Side-chain changes in an antibody Fv modelled against a DUF3601 domain-containing protein

The surface covered by the binder, on a DUF3601 domain-containing protein from Pseudomonadota, consisted of strands bearing both hydrophobic and charged side chains, together with neighboring loops. The binder was an antibody Fv.

Target sequence: MIGNGSPKGAYSERGVGHGYSLMEPGKRYRVIKAFKDFDGQEHPVGEEWTYVGTAFLSYDDGRSIFVSLDGEKEWHIRMQDRAEEQGPILDNLRDYIAAL

Starting design: VH: QVQLTESGPGLVAPSQSLSITCTVSGFSRPSSRVHWVRQPPGKGLEWLVVIKSSGSSYYNSALKSRLSISKDNSKSQVFLKMNSLQTDDTAMYYCARGPGFEYWGQGTTLTVSS VL: DIELTQSPATLSVTPGDSVSLSCRASQSNVLFFHWYQQKSHESPRLLIKYAFTRESGIPSRFSGSGSGTDFTLSINSVETEDFGMYFCQQDDPDGLTFGGGTKLEIK

Backbone model:
Amino acid sequence: MIGNGSPKGAYSERGVGHGYSLMEPGKRYRVIKAFKDFDGQEHPVGEEWTYVGTAFLSYDDGRSIFVSLDGEKEWHIRMQDRAEEQGPILDNLRDYIAAL
Amino acid sequence: QVQLTESGPGLVAPSQSLSITCTVSGFSRPSSRVHWVRQPPGKGLEWLVVIKSSGSSYYNSALKSRLSISKDNSKSQVFLKMNSLQTDDTAMYYCARGPGFEYWGQGTTLTVSS
Amino acid sequence: DIELTQSPATLSVTPGDSVSLSCRASQSNVLFFHWYQQKSHESPRLLIKYAFTRESGIPSRFSGSGSGTDFTLSINSVETEDFGMYFCQQDDPDGLTFGGGTKLEIK
Repeated sequence: MIGNGSPKGAYSERGVGHGYSLMEPGKRYRVIKAFKDFDGQEHPVGEEWTYVGTAFLSYDDGRSIFVSLDGEKEWHIRMQDRAEEQGPILDNLRDYIAAL
Repeated sequence: QVQLTESGPGLVAPSQSLSITCTVSGFSRPSSRVHWVRQPPGKGLEWLVVIKSSGSSYYNSALKSRLSISKDNSKSQVFLKMNSLQTDDTAMYYCARGPGFEYWGQGTTLTVSS
Repeated sequence: DIELTQSPATLSVTPGDSVSLSCRASQSNVLFFHWYQQKSHESPRLLIKYAFTRESGIPSRFSGSGSGTDFTLSINSVETEDFGMYFCQQDDPDGLTFGGGTKLEIK
């Protein structure tokens, strides 16, 4: 279960509104295969959100995915793009996330 | 569960080279990256370098010509080398692990003095 | 390089006061902000990550806010253990930098 979220604009105002994999800003998606993010948060099948954007921190291999569950608050799904972390999920995102 | 411990020579003369070691224990995420950050006495923090799990590195551009970082995975150690030491390199040297520096070592003091 | 300017340099308060510490980035390409506390003779301690998220074990009187290039650490009803140094830190594509710090001291 994703936590409380950050205020509107917390991430969307940081120039993160780019497509990533199948996701485009403003479009909605559903989790179709459960996964765990870098912070240990579970993302269960059926979880839905609007994709807000992404950022990549190359010296950290950090792929941040920003979403909104309610159109108001914004959430940070933290992924690490490494083989022993969330890299396999990121490489196969179409197996985990589907467009609505 | 991650613990970081710095060790180094303590006192070094100007123009010499430094090697300090970060020993990492607690392997919850074995590919985690290690950063070096220093703090001159009474002053703020200065990021120096990170070494990634792959072995590639990113350096503070102002110091890149004098720094090198390496690691020995079999010993869980990360090594910082700094050349051409000057008195203003006197500082506490920390290793730290992120993202966001959740884990810091206790630091090791380097004094550069004649 | 992105410079972080923290203000004020020193903030003198009485326990129970509420305070705000400022951190401003010189450029808009900052990705993330973090806040640290450092007490005398200790290593820094992460308080707030990603501008808004309290680290585990950090009291709820600490909160982060901000937009654009301006970020704030708020401490609601300062306690005696809160005195010390506070640093902000930013991440950008080329690396990371720290602010110069704000000293929170007893009035």

All structures, and all judgments of whether a change strengthened, weakened or maintained binding, came from computation rather than measurement. Binder residues are marked heavy or light and numbered sequentially along each chain; unmarked residues belong to the target. Each variant was made from the best design so far, the incumbent, and compared with it. Its changes were carried forward only if it was favored.

Variant 1 combined heavy H35L with light Y50Q and was strongly disfavored by the calculation. Heavy His35 had rested against Tyr59, and light Tyr50 against His76 and Arg78. Both changes removed a flat ring from the interface, which may have mattered, but the variant could not be placed reliably on the target, so its contacts were unknown.

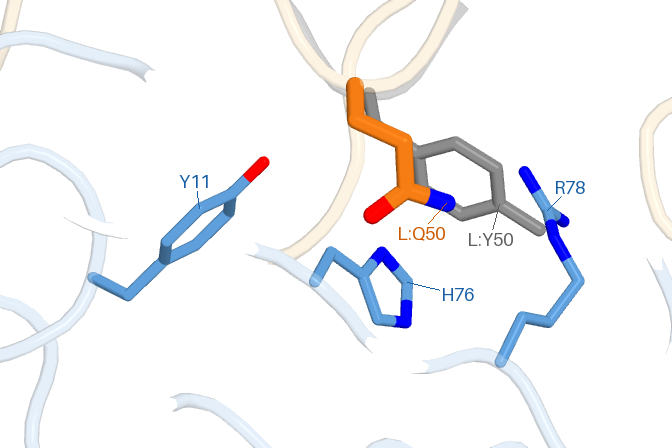
Light Y50Q beside target Tyr11, His76 and Arg78, with the old side chain in gray, the new one in orange and target residues in blue. Throughout, dashed lines are the polar contacts of just the one model drawn; a bond that most other predictions lack is treated as absent in the text.

Variant 2 carried heavy R33L, light V30I and light L31P; the calculation favored it, and it became the incumbent. Heavy Arg33 had formed salt bridges with Asp60 and Asp61 and hydrogen bonds to Gln80 and the target backbone, but lay near the like-charged Arg82. Leucine simply packed against Asp60, perhaps relieving that repulsion. Light Ile30 made no persistent contact, whereas light Pro31 met Val16. Light Phe32 gained Ala55 and Ser64, and light Leu96 lost Tyr59. No single change could be credited.

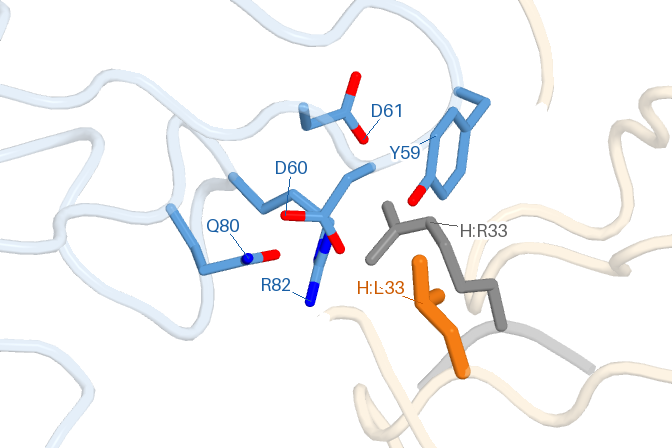
Heavy R33L with target Tyr59, Asp60, Asp61, Gln80 and Arg82.

Heavy S31I, heavy Y58W and light F32G made up variant 3, which was strongly disfavored. Light Phe32 had covered a patch on the strands formed by Ala55, Leu57, Ser64, Phe66 and His76, and glycine retained none of this packing. Heavy Ile31 lost the serine's hydrogen bonds to Arg82 and Glu85, while heavy Trp58 stayed on Tyr59. Uncovering the largely nonpolar patch was a plausible cost, and new contacts elsewhere, with Phe38, Arg14 and Tyr59, did not compensate.

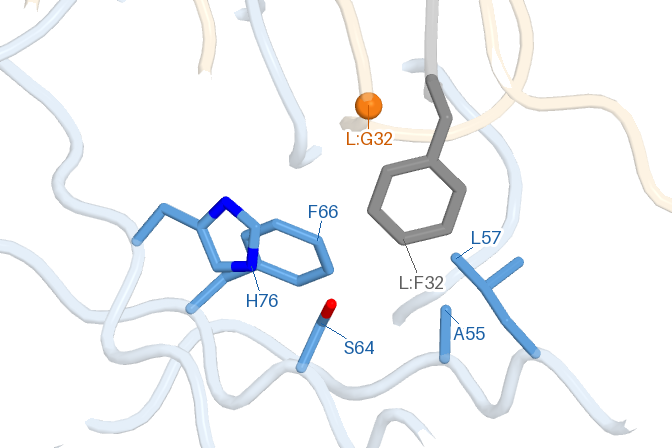
Light F32G with target Ala55, Leu57, Ser64, Phe66 and His76.

Variant 4, with light Y50A and light P93D, was disfavored by the calculation. Alanine kept the tyrosine's contact with Tyr11 but gave up packing on His76 and Arg78 and a hydrogen bond to the latter. In CDR-L3, light Pro93 had made main-chain hydrogen bonds with Ser58 and Tyr59, whereas aspartate only grazed that segment. The salt bridge from heavy Arg29 to Glu85 also disappeared. Either change could have been responsible.

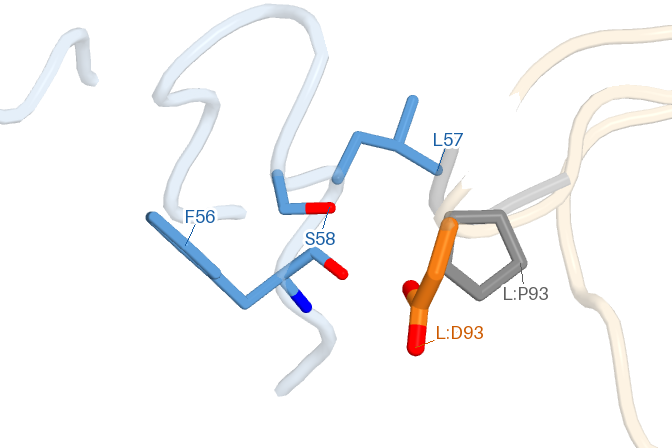
Light P93D with target Phe56, Leu57 and Ser58.

Variant 5 introduced heavy R29H, light F32A and light D92V, and the calculation disfavored it by a wide margin. Heavy Arg29 had contacted Phe38 and paired with Glu85, while light Asp92 had only brushed Leu57 and Tyr59. No dependable model of the complex emerged. Alanine was probably too small to cover the patch beneath light Phe32, although that change was not tested alone.

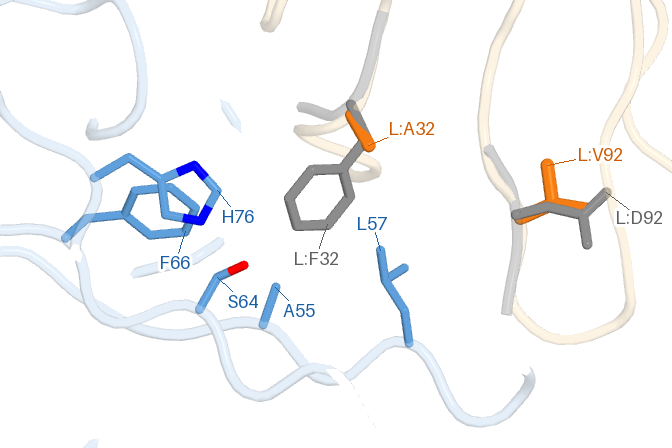
Light F32A and light D92V with target Ala55, Leu57, Ser64, Phe66 and His76.

Heavy R29M and light F52L, paired in variant 6, were strongly disfavored. The binder adopted a different position, in which neither new side chain held a contact. Methionine lacked the charge that had paired heavy Arg29 with Glu85, and leucine lacked the ring that light Phe52 had laid against Ser6, Pro7 and Ala10. Aromatic faces often pack well on proline, so that ring may have helped to orient the binder.

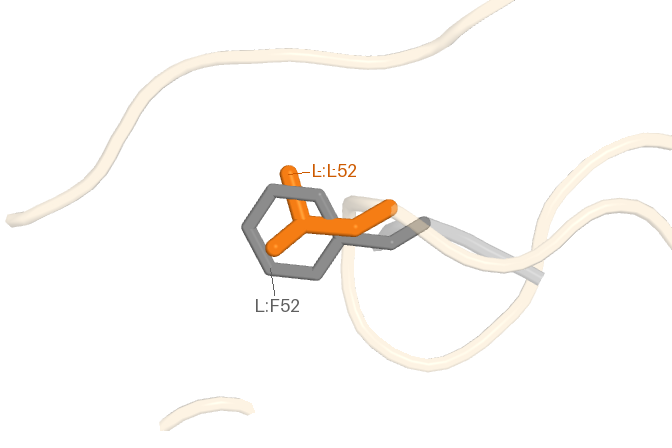
Light F52L, with the old binder superimposed on the new pose and no target residue near enough to draw.

Variant 7 contained heavy H35Y, light F52H and light G95A and was heavily disfavored. In the incumbent, heavy His35 had packed on Tyr59, light Gly95 had lain at its edge, and light Phe52 had covered the Pro7 loop. Added bulk might have crowded Tyr59, or histidine might have been too polar for the loop, but the variant's placement was too uncertain to tell.

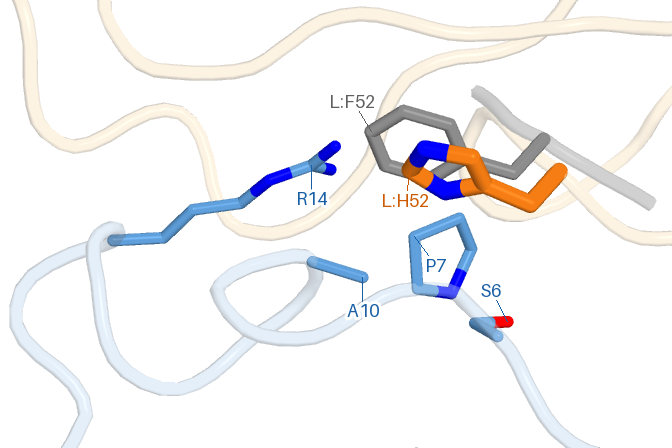
Light F52H with target Ser6, Pro7, Ala10 and Arg14.

Variant 8 brought together light N29I, light F52Y and light D92S. It was favored and replaced the incumbent. Light Tyr52 preserved the packing on Ser6, Pro7 and Ala10, and light Ile29, like the asparagine, scarcely reached Arg14. Light Ser92 made a backbone hydrogen bond to Tyr59 that aspartate had not, one possible source of the gain. Elsewhere, heavy Lys52 packed on Asp61, heavy Pro99 met Phe38 and light Ser28 hydrogen-bonded to Arg14, while heavy His35 left Tyr59 and the light framework released Arg14.

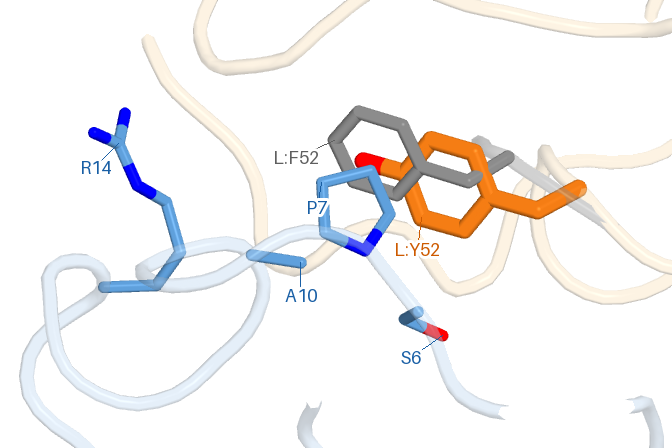
Light F52Y with target Ser6, Pro7, Ala10 and Arg14.

With heavy L33R, light T53K and light P93V, variant 9 was strongly disfavored by the calculation. Heavy Leu33 had packed against Asp60 and Arg82, light Pro93 had met Leu57, and light Thr53 had been peripheral. No trustworthy arrangement was obtained. Repulsion from Arg82 may have returned, but the starting design had accommodated the same arginine, so the other changes may well have contributed.

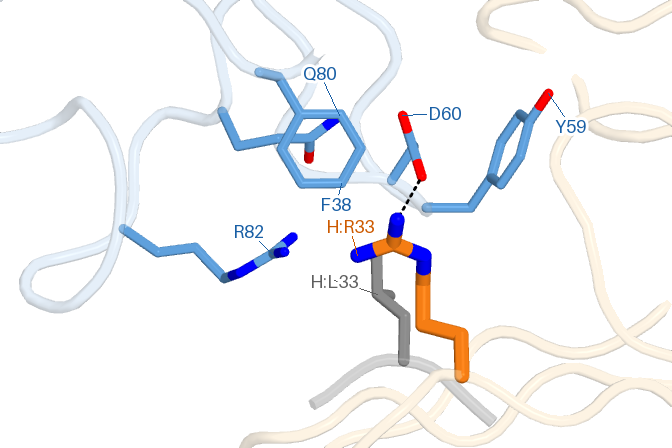
Heavy L33R with target Phe38, Tyr59, Asp60, Gln80 and Arg82.

Variant 10 paired heavy S32D with heavy K52I, and the calculation disfavored it. Isoleucine kept the contact with Tyr59 but lost the lysine's salt bridge to Asp61 and hydrogen bond to the Ser58 backbone. Heavy Asp32 put a negative charge near Glu84, where serine had been neutral. Both changes appeared to match these acidic residues poorly, even though heavy Ser53 gained a hydrogen bond to Asp61 and heavy Arg29 switched from Glu85 to Glu84.

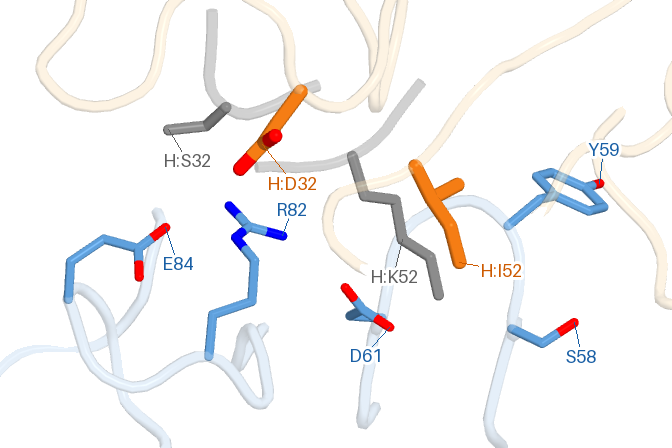
Heavy K52I and heavy S32D with target Ser58, Tyr59, Asp61, Arg82 and Glu84.

Light Y52F, light D91G and light G95P together left variant 11 strongly disfavored. Light Phe52 packed as tyrosine had, which pointed toward the CDR-L3 changes. Light Gly91 exchanged packing on Leu57 for a backbone hydrogen bond to Tyr59, while light Pro95 lost the glycine's backbone bond to that residue. Moving glycine and adding proline may have altered the loop's preferred shape. Contacts from heavy Val50, light Ser28 and light Ile30 also lapsed, though heavy Glu102 paired with Arg78.

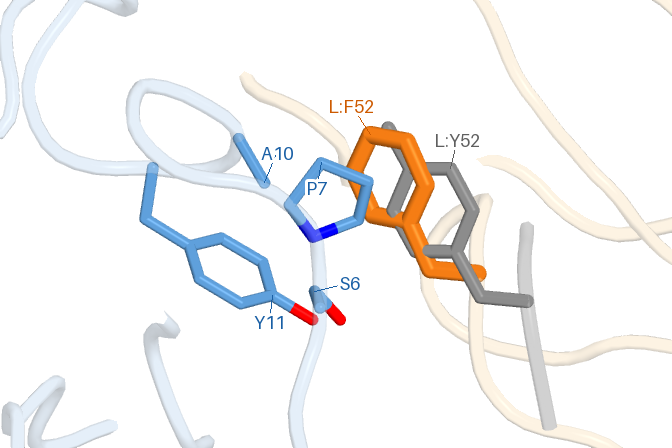
Light Y52F with target Ser6, Pro7, Ala10 and Tyr11.

Variant 12, bearing heavy L33N, light F32T and light P93V, was disfavored by a large margin. The replaced residues had packed on Asp60 and Arg82, the Phe66 patch and Leu57, respectively. The new contacts could not be established, but the result again fitted a need for a large ring at light position 32.

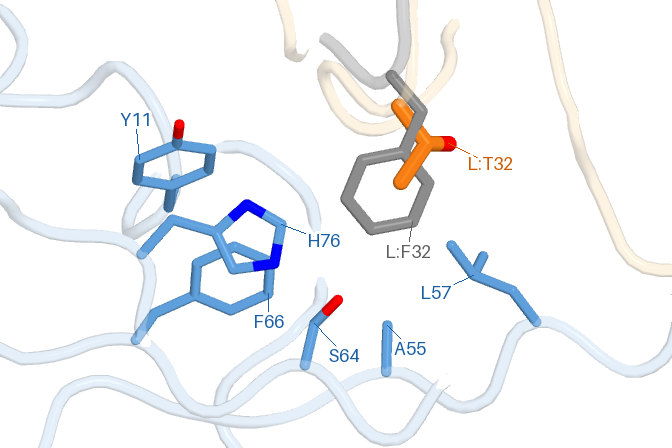
Light F32T with target Tyr11, Ala55, Leu57, Ser64, Phe66 and His76.

In variant 13 the changes were light Y52H, light G95A and light L96Q, which the calculation strongly disfavored. Light Tyr52 had covered the Pro7 loop, light Gly95 had made a backbone hydrogen bond to Tyr59, and light Leu96 had just reached that tyrosine. As with variant 7, which shared the histidine and alanine, no credible complex resulted, and their effects could not be separated.

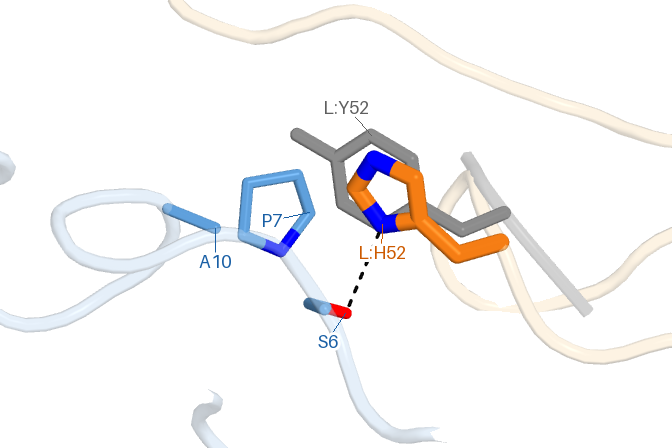
Light Y52H with target Ser6, Pro7 and Ala10.

Variant 14 joined heavy S53L to light Y50K and light T53S and was heavily disfavored. The binder shifted, leaving light Lys50 against Tyr59, whereas the tyrosine had contacted Ile2, His76 and Arg78. Heavy Leu53 lost the serine's hydrogen bond to Glu84, and light Ser53 had no lasting contact. A positive charge in place of a ring beside Arg78 could have promoted the shift.

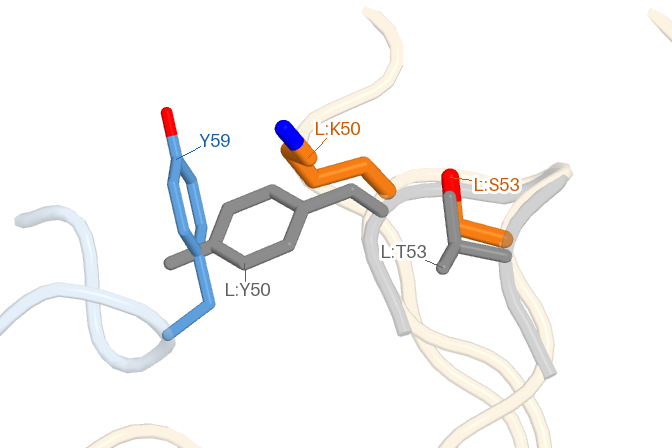
Light Y50K and light T53S with target Tyr59, the old binder being superimposed on the new pose.

Heavy Y58F and light D91A formed variant 15, which was favored and became the incumbent. Heavy Phe58 stayed against Tyr59, suggesting that the hydroxyl was dispensable. Light Ala91 only skimmed Leu57 and Tyr59, where aspartate had packed on Leu57, and heavy Ser32 gained a hydrogen bond to Arg82. Removing a charge from a nonpolar neighborhood, without adding glycine's flexibility, may have helped, but the contacts did not clearly explain the gain.

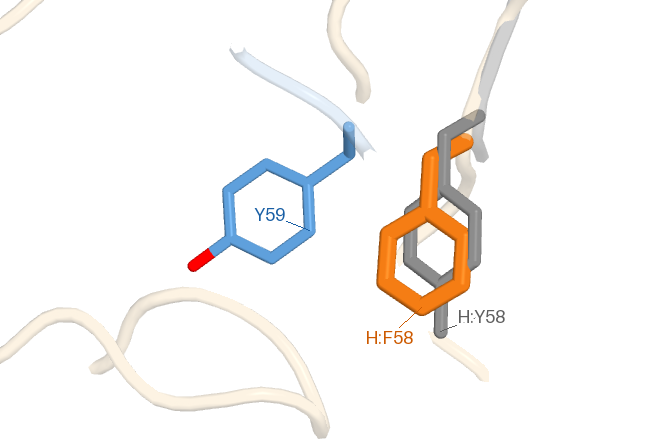
Heavy Y58F with target Tyr59.

Variant 15 was the best design overall, strongly favored over the start and with a confidently predicted interface. It carried heavy R33L and Y58F, and light N29I, V30I, L31P, F52Y, D91A and D92S.

Final design: VH: QVQLTESGPGLVAPSQSLSITCTVSGFSRPSSLVHWVRQPPGKGLEWLVVIKSSGSSFYNSALKSRLSISKDNSKSQVFLKMNSLQTDDTAMYYCARGPGFEYWGQGTTLTVSS VL: DIELTQSPATLSVTPGDSVSLSCRASQSIIPFFHWYQQKSHESPRLLIKYAYTRESGIPSRFSGSGSGTDFTLSINSVETEDFGMYFCQQASPDGLTFGGGTKLEIK

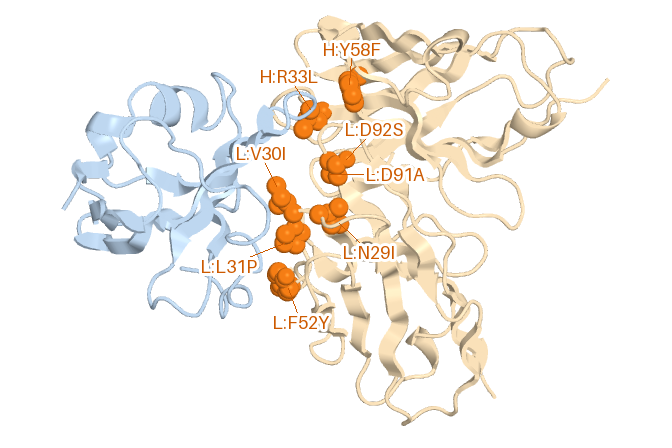
The final complex, with the target in pale blue, the binder in pale orange and side chains that differ from the start as orange spheres.

Because changes always came in groups, the preferences of single positions remained inferences. The predictions favored an interface carried by aromatic rings: light Phe32 on the patch around Leu57 and Phe66, light Tyr50 against His76 and Arg78, and tyrosine or phenylalanine at light position 52 over Pro7. They also favored surrounding Tyr59 with heavy Val50, heavy Phe58, light Leu96 and a backbone hydrogen bond from light Ser92, with heavy Lys52 pairing with the nearby Asp61. Uncharged residues were preferred at heavy position 33 and light positions 91 and 92, along with retention of light Pro93 and Gly95. The changes to avoid, on these predictions, were shrinking the light-chain rings or replacing them with histidine or lysine, removing the charge that faced Asp61, and placing like charges beside Arg78, Arg82 or Glu84.